# A nanobody interface with subtilisin inhibitor 1

The target is subtilisin inhibitor 1, a small protease inhibitor from the flowering plant group Pentapetalae. Its binding site consists mainly of strands and loops, with exposed hydrophobic side chains among charged ones. All structures and binding effects described here are computed rather than measured, and may be mistaken.

Target sequence: MAENQETKLSQQHPPESNPSLLPSAKTTWPELVGLTAEEAERKIKEDFPRAEIQVILPDCFVTMDFKQDRVRLYVDGFGKVARIPRIG

Starting nanobody (VHH) sequence: QVQLQESGGGLVQAGSSLRLACAATGSISSIYSMGWYRQAPGKQRGMVAIITSDGSTVYADSVKGRFTISRDNAKNTVYLQMNSLKPEDTATYYCHAGTDEPVGGMMRWKTYWGQGTQVTVSS

Predicted structure:
């Protein structure tokens, strides 16, 4: 869990919660496998409006970094989501 | 490169079961996911089931509760157990693999397809 402290300072726990970082926040979208990238993007933005969507075509290269606001959509040759989308 | 060989298709009556197998060979260490897609005449190829390297599975709604995907890591083979088959399951079933291949500090996404195996379910 990210350590997002608002104003109430604590060295250990519990941090004051940011509503966008609550434990119930969705980080994966298994239900989107098989949809087009356009449909998948629309549904992700319903859950995570600020998501930066990166569509990854076959033979494309991706960096090995992590970004908290990025969701990559790996698609097959038919433009359908081919792996579980996740934040990263 | 990855090569995929399907087997196990056939002609069966509605209500029957079949088990498909897909053996992967080649550069198999980079496989992220394997799975099954199907295509009936006049339709687009659609996902049926996928299993990822961590064991997570995803199913199309139309097959949930009837089909089960599994993996034998020692044989680099995935299976699709198809129970309670219906005429609407008639299609060519294709094995699919997605790979993450490290290249120069980046990852390259690639996909591979088998040649397909026919499943025909008669009423």
């Amino acid at each position: 869990m990210a350590e997002n402290q608002e104003t109430k300072l604590s060295q250990q726990h519990p941090p004051e919660s940011n509503p966008s970082l609550l434990p119930s926040a969705k980080t994966t979208w298994p239900e989107l496998v098989g949809l087009t990238a356009e449909e998948a993007e629309r549904k992700i933005k319903e859950d995570f409006p600020r998501a930066e969507i990166q569509v990854i075509l076959p033979d494309c290269f991706v960096t090995m970094d992590f970004k908290q606001d990025r969701v990559r959509l790996y698609v097959d040759g038919f433009g359908k989501v081919a792996r579980i989308p996740r934040i990263g | 490169q990855v090569q995929l060989q399907e087997s196990g298709g056939g002609l069966v009556q509605a209500g029957s079961s079949l088990r498909l197998a897909c053996a992967a060979t080649g550069s198999i260490s980079s496989i992220y996911s394997m799975g099954w897609y199907r295509q009936a005449p006049g339709k687009q190829r659609g996902m049926v089931a996928i299993i990822t390297s961590d064991g997570s599975t995803v199913y199309a709604d139309s097959v949930k509760g009837r089909f089960t995907i599994s993996r034998d890591n020692a044989k680099n083979t995935v299976y699709l157990q198809m129970n309670s088959l219906k005429p609407e399951d008639t299609a060519t079933y294709y094995c699919h693999a997605g790979t993450d291949e490290p290249v120069g500090g980046m990852m390259r996404w690639k996909t591979y397809w088998g040649q397909g195996t026919q499943v025909t379910v008669s009423s």

Numbering is sequential along each chain and follows no antibody scheme. The binder's CDR3 lies along target residues Asp59 to Met64, anchored by backbone hydrogen bonds from binder Met107 and Trp109. Each variant is built on the best design so far, called the baseline. Mutated residues always belong to the binder.

## CDR3 and the neighboring loops

The first variant has tyrosine in place of CDR3 Lys110, which only grazes target Asp59. Next to the baseline, it is predicted to bind worse. The tyrosine rests against Asp59 and hydrogen-bonds to it, but this may not repay the loss of a positive charge near an acid.

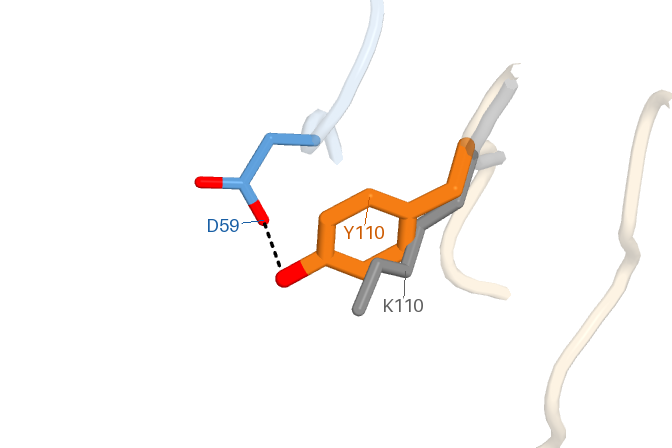
Tyrosine in place of Lys110 beside target Asp59, with the old side chain gray, the new one orange and the target blue. The close-ups each come from a single predicted structure, whose polar contacts are dashed; a bond that most other predictions lack is treated as absent in the text.

Leucine in place of Met107 alters a CDR3 residue that contacts target Met64 and shares a backbone hydrogen bond with target Val62. Predicted affinity increases, and this variant becomes the baseline. The contacts are unchanged, so the gain may come from a less flexible hydrophobic side chain filling the same space.

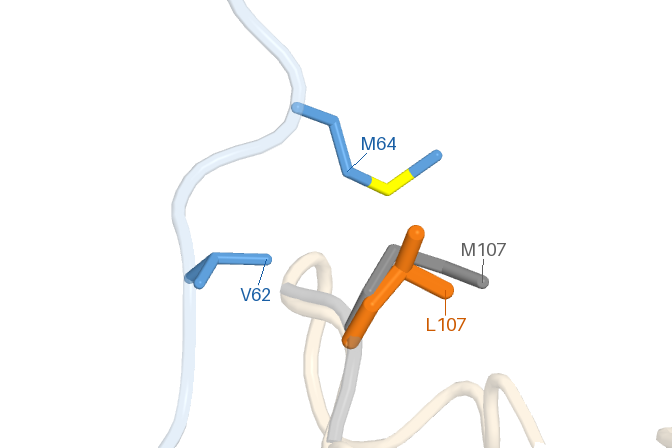
Leucine in place of Met107, with target Val62 and Met64.

One variant combines arginine in place of CDR1 Ser33, which brushes target Ala82, with isoleucine in place of CDR3 Thr111, which lies against target Asp76. Following these mutations, modelled binding is reduced. Arg33 presses against the like-charged target Arg83, Ile111 shifts to target Pro58, and binder Trp109 loses Ala82. Repulsion is a plausible cause, though neither mutation is isolated.

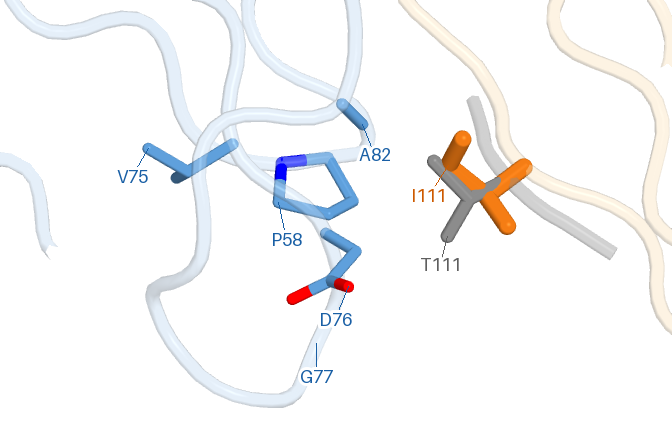
Isoleucine in place of Thr111, with target Pro58, Val75, Asp76, Gly77 and Ala82.

Phenylalanine in place of CDR2 Ile50, lightly touching target Val33 and Ala82, is paired with serine in place of CDR3 Gly105, at the fringe of target Met64. Judged against the baseline, the pair confers no appreciable change in predicted binding. The ring spreads over target Val33, Ala82, Arg83 and Ile84, the serine stays peripheral, and binder Arg108 loses its salt bridge to target Asp59. Gains and losses may cancel.

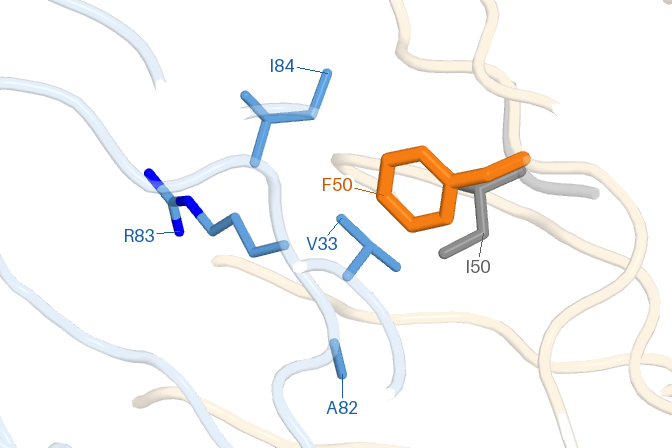
Phenylalanine in place of Ile50, with target Val33, Ala82, Arg83 and Ile84.

## CDR3 along the target strand

Glycine in place of both Met106 and Leu107 changes the CDR3 residues covering target Phe61, Val62, Thr63 and Met64. Computationally, this binder compares very unfavorably with the baseline. The backbone bond to Val62 survives, but the side-chain packing disappears. Lost hydrophobic burial and a floppier loop probably both contribute.

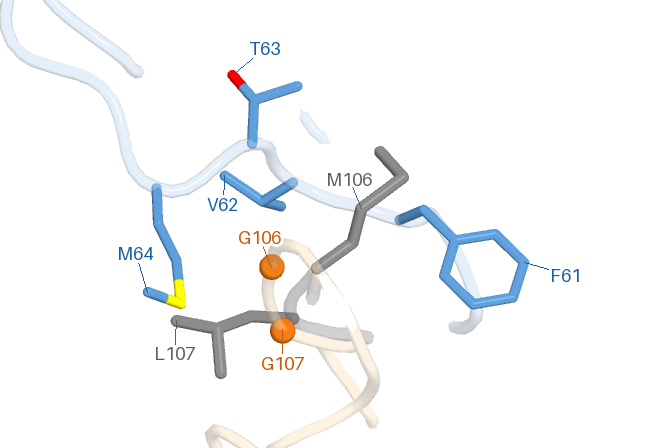
Glycine in place of Met106 and Leu107, with target Phe61, Val62, Thr63 and Met64.

Glutamate in place of Gly105 adds a charge where the binder only skims target Met64. The variant is predicted to bind about as well as the baseline. The contact remains marginal, suggesting that the side chain faces solvent.

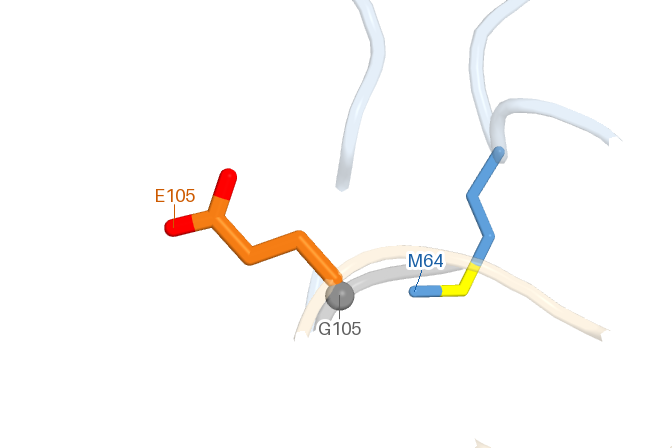
Glutamate in place of Gly105, near target Met64.

Tyrosine in place of Arg108 replaces a CDR3 residue that lies on target Asp59 and Phe61 and forms a salt bridge with the former. Predicted affinity decreases. The tyrosine hydrogen-bonds to Asp59 and extends the packing to target Cys60. The missing salt bridge is at most a partial explanation, since the variant with Phe50 and Ser105 loses it without evident cost.

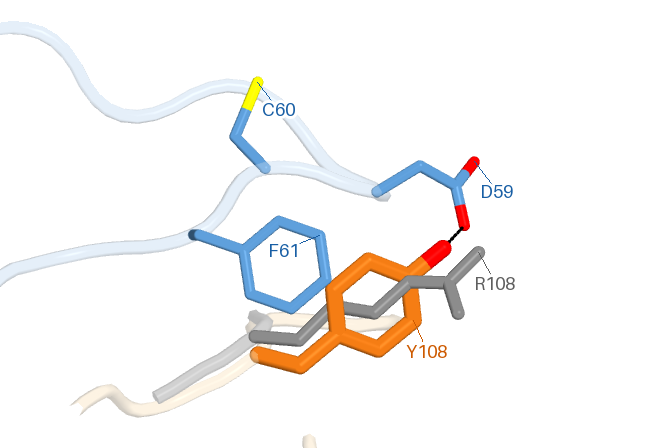
Tyrosine in place of Arg108, with target Asp59, Cys60 and Phe61.

Leucine in place of Thr111 revisits the contact with target Asp76. Modelled binding is essentially unaltered. Leucine reaches target Pro58 while keeping Asp76, and binder Tyr37 gains a hydrogen bond to that aspartate. However, binder Trp109 loses target Ala82 and binder Trp113 loses Asp76, so the changes appear to balance.

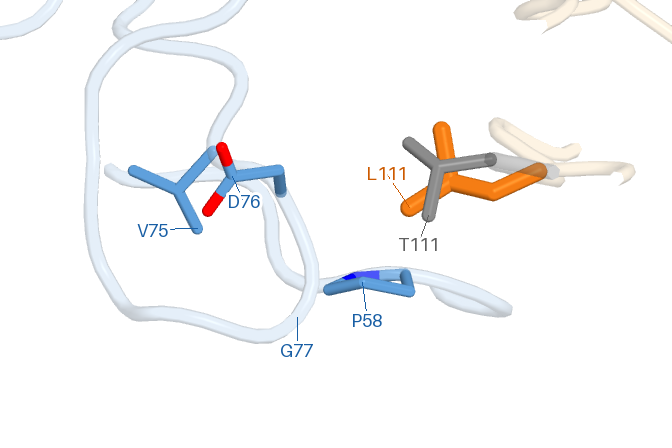
Leucine in place of Thr111, with target Pro58, Val75, Asp76 and Gly77.

## The Arg83 face and the adjoining strand

Tryptophan in place of CDR1 Tyr32, which leans on target Arg83, accompanies glutamate in place of Leu107, the partner of target Val62 and Met64. Together they confer greatly diminished predicted binding. Both positions keep their partners, but binder Arg108 loses its salt bridge and binder Trp109 loses target Ala82. A carboxylate against Met64 may be costly to desolvate.

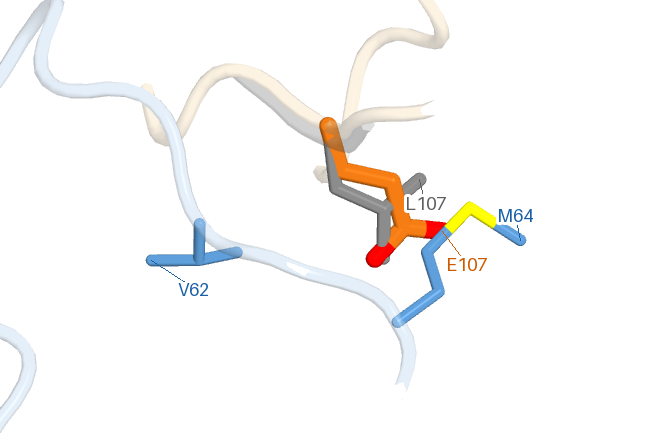
Glutamate in place of Leu107, with target Val62 and Met64.

Tryptophan in place of Tyr32 is next examined alone, at the same contact with target Arg83. In the computation, it compares unfavorably with the baseline. It still meets Arg83, while binder Trp109 again loses target Ala82, perhaps because the larger ring crowds the area. The double mutant's steeper decline suggests that Glu107 adds its own penalty.

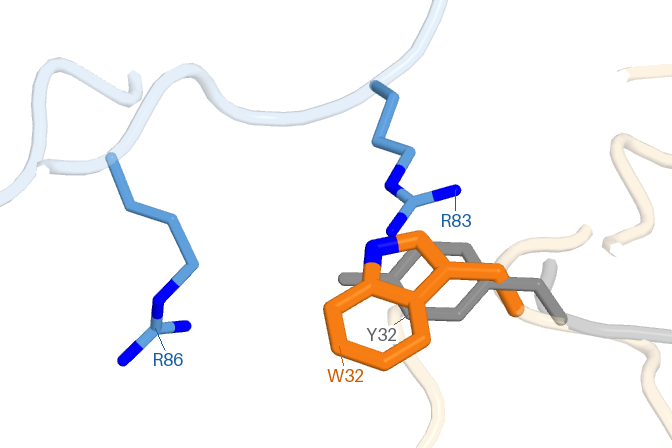
Tryptophan in place of Tyr32, with target Arg83 and Arg86.

Isoleucine in place of Gly105 brings a branched hydrophobic group to the edge of target Met64. This variant and the baseline are expected to bind about equally well. Isoleucine hardly engages Met64, consistent with an exposed position, and the salt bridge from binder Arg108 lapses without apparent consequence.

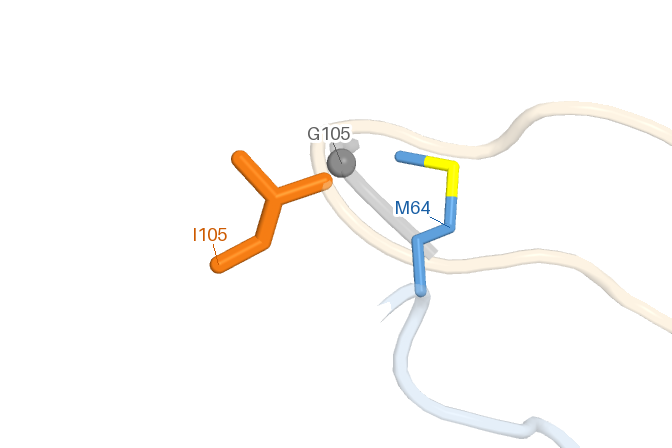
Isoleucine in place of Gly105, near target Met64.

Aspartate in place of Leu107, beside target Val62 and Met64, is combined with tyrosine in place of Arg108, beside target Asp59 and Phe61. Predicted affinity falls below the baseline. Asp107 retains the leucine's contacts, and Tyr108 again trades the salt bridge for a hydrogen bond. Because the tyrosine is unfavorable by itself, no separate cost can be assigned to the aspartate.

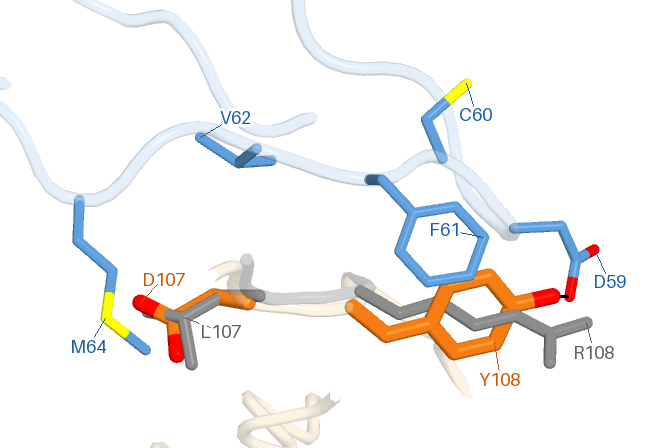
Aspartate in place of Leu107 and tyrosine in place of Arg108, with target Asp59, Cys60, Phe61, Val62 and Met64.

Leucine in place of Asp100 changes the CDR3 residue that forms a salt bridge with target Arg83. Following this mutation, modelled binding is sharply reduced. Leu100 settles against target Tyr74 and binder Leu107 gains packing with target Val62, but the bridge is gone and binder Trp109 loses Arg83. The aspartate probably both neutralizes the arginine and holds it against the tryptophan.

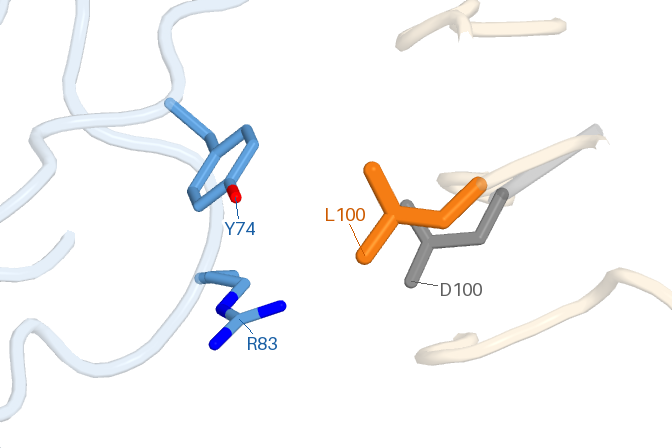
Leucine in place of Asp100, with target Tyr74 and Arg83.

Leucine in place of Met106, which covers target Phe61, Val62 and Thr63, comes with arginine in place of Lys110, which in the current baseline forms a salt bridge with target Asp59. The pair confers improved predicted binding and becomes the baseline. Leu106 keeps the methionine's contacts, while Arg110 both bridges to Asp59 and lies against it, and binder Arg108 gives up its own bridge. Either a firmer hydrophobic fit or better charge pairing could be responsible.

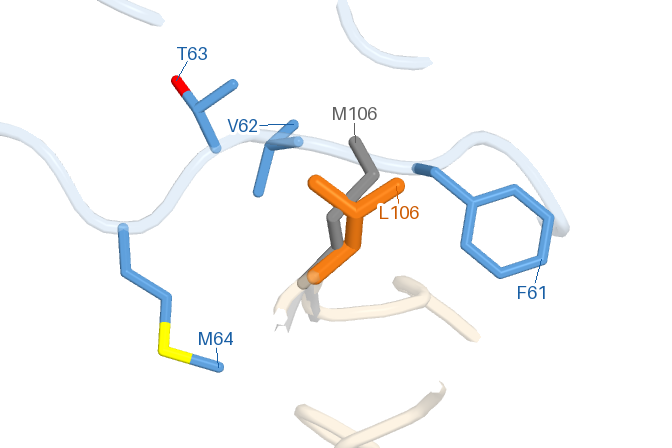
Leucine in place of Met106, with target Phe61, Val62, Thr63 and Met64.

## CDR2 and the wider interface

Glutamate in place of Thr52 alters a CDR2 residue with no persistent target contact. Computationally, this binder compares favorably with the baseline and replaces it. Glu52 forms a salt bridge with target Arg86, rests on target Ile84 and hydrogen-bonds to its backbone. Binder Asp54 also pairs with Arg86, while binder Ile50 and Val58 gain packing with target Val33 and Pro30, respectively. The long acidic side chain seems to draw CDR2 onto the target.

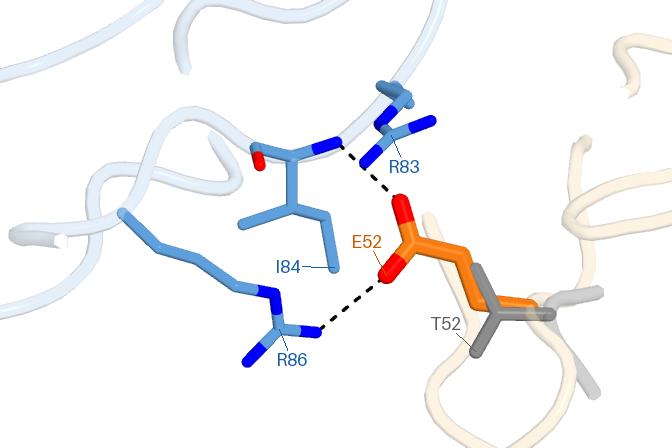
Glutamate in place of Thr52, with target Arg83, Ile84 and Arg86.

Phenylalanine in place of Leu107 enlarges the residue facing target Val62 and Met64. The variant is predicted to bind about as well as the baseline. Its contacts are the same, suggesting room for a ring but no reward for the extra bulk.

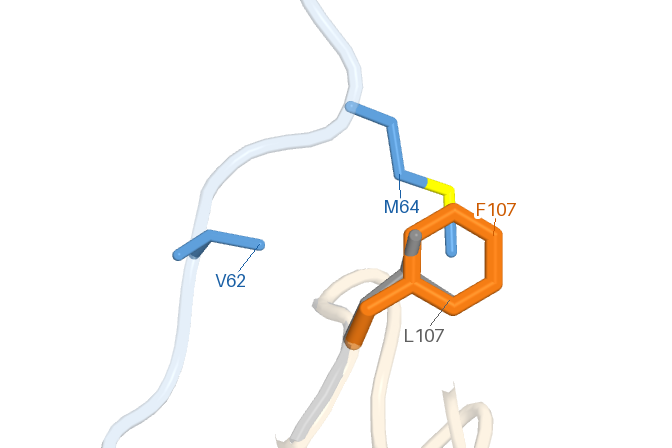
Phenylalanine in place of Leu107, with target Val62 and Met64.

Lysine in place of Tyr32 changes the side chain resting on target Arg83. Predicted affinity roughly matches the baseline. Lysine preserves the contact, perhaps through its aliphatic stem with the charge turned away, so an aromatic ring appears unnecessary.

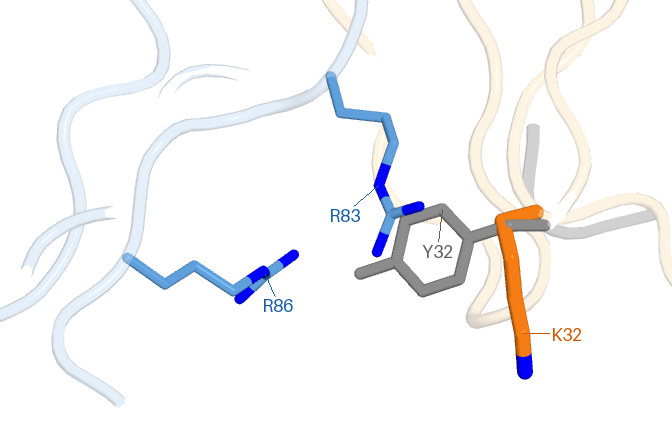
Lysine in place of Tyr32, with target Arg83 and Arg86.

Threonine in place of Ile50, now against target Val33, is paired with asparagine in place of Arg108, which lies on target Asp59 and Phe61. Modelled binding is little changed. Threonine largely withdraws from Val33, whereas asparagine keeps the arginine's packing and hydrogen-bonds to the backbone of target Asp59 and Cys60. These effects may offset each other.

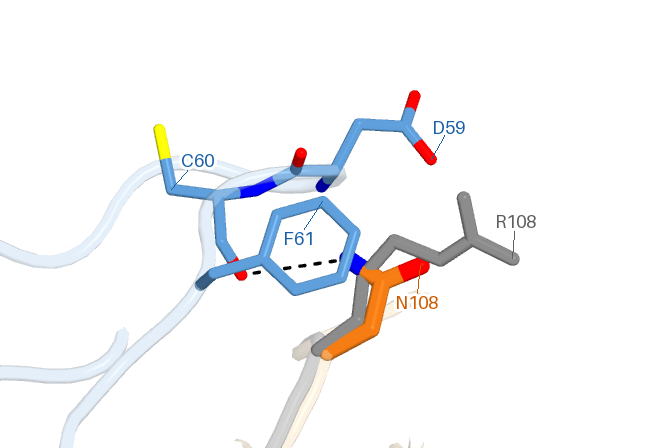
Asparagine in place of Arg108, with target Asp59, Cys60 and Phe61.

Glutamate in place of Asp54 lengthens a CDR2 side chain that forms a salt bridge with target Arg86. It confers no clear change in predicted binding. Glu54 only grazes the arginine, so this bridge is probably secondary to the one from binder Glu52.

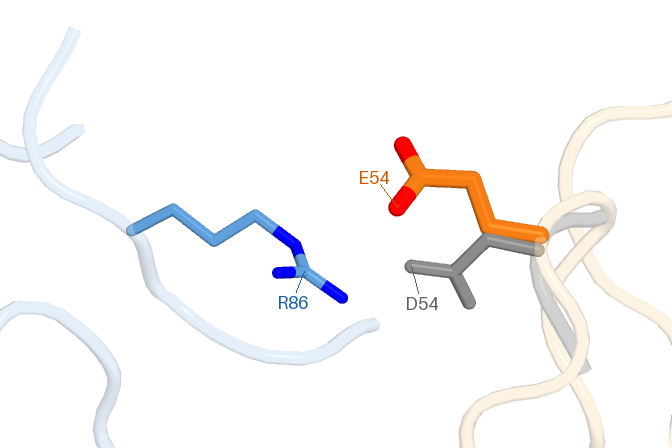
Glutamate in place of Asp54, near target Arg86.

## What the target asks of a binder

The best design carries glutamate in place of Thr52, leucine in place of both Met106 and Met107, and arginine in place of Lys110. It is predicted to bind far better than the starting nanobody, with a confidently modelled interface.

Final sequence: QVQLQESGGGLVQAGSSLRLACAATGSISSIYSMGWYRQAPGKQRGMVAIIESDGSTVYADSVKGRFTISRDNAKNTVYLQMNSLKPEDTATYYCHAGTDEPVGGLLRWRTYWGQGTQVTVSS

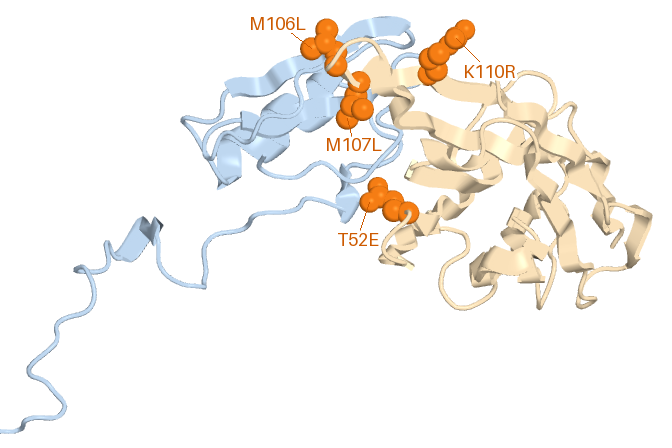
The final complex, with the target pale blue, the binder pale orange and the side chains that differ from the start as orange spheres.

The predictions favor a CDR3 that pairs its backbone with the target strand and covers target Phe61 to Met64 with hydrophobic side chains: leucine at binder position 106, and leucine or phenylalanine at 107. Binder Trp109, never varied, sits centrally among target Ile56, Tyr74, Ala82 and Arg83. Around this core they favor complementary charges, with binder Asp100 facing target Arg83, Glu52 facing target Arg86 and a basic residue at 110 facing target Asp59. Binder position 105 is permissive, and 50, 54 and 111 show some tolerance.

The predictions disfavor removing the acid at binder position 100, stripping both 106 and 107 to glycine, and placing tyrosine at 108 or 110 or tryptophan at 32. Glutamate at 107 and arginine at 33 are also suspect, although each appears only alongside another mutation.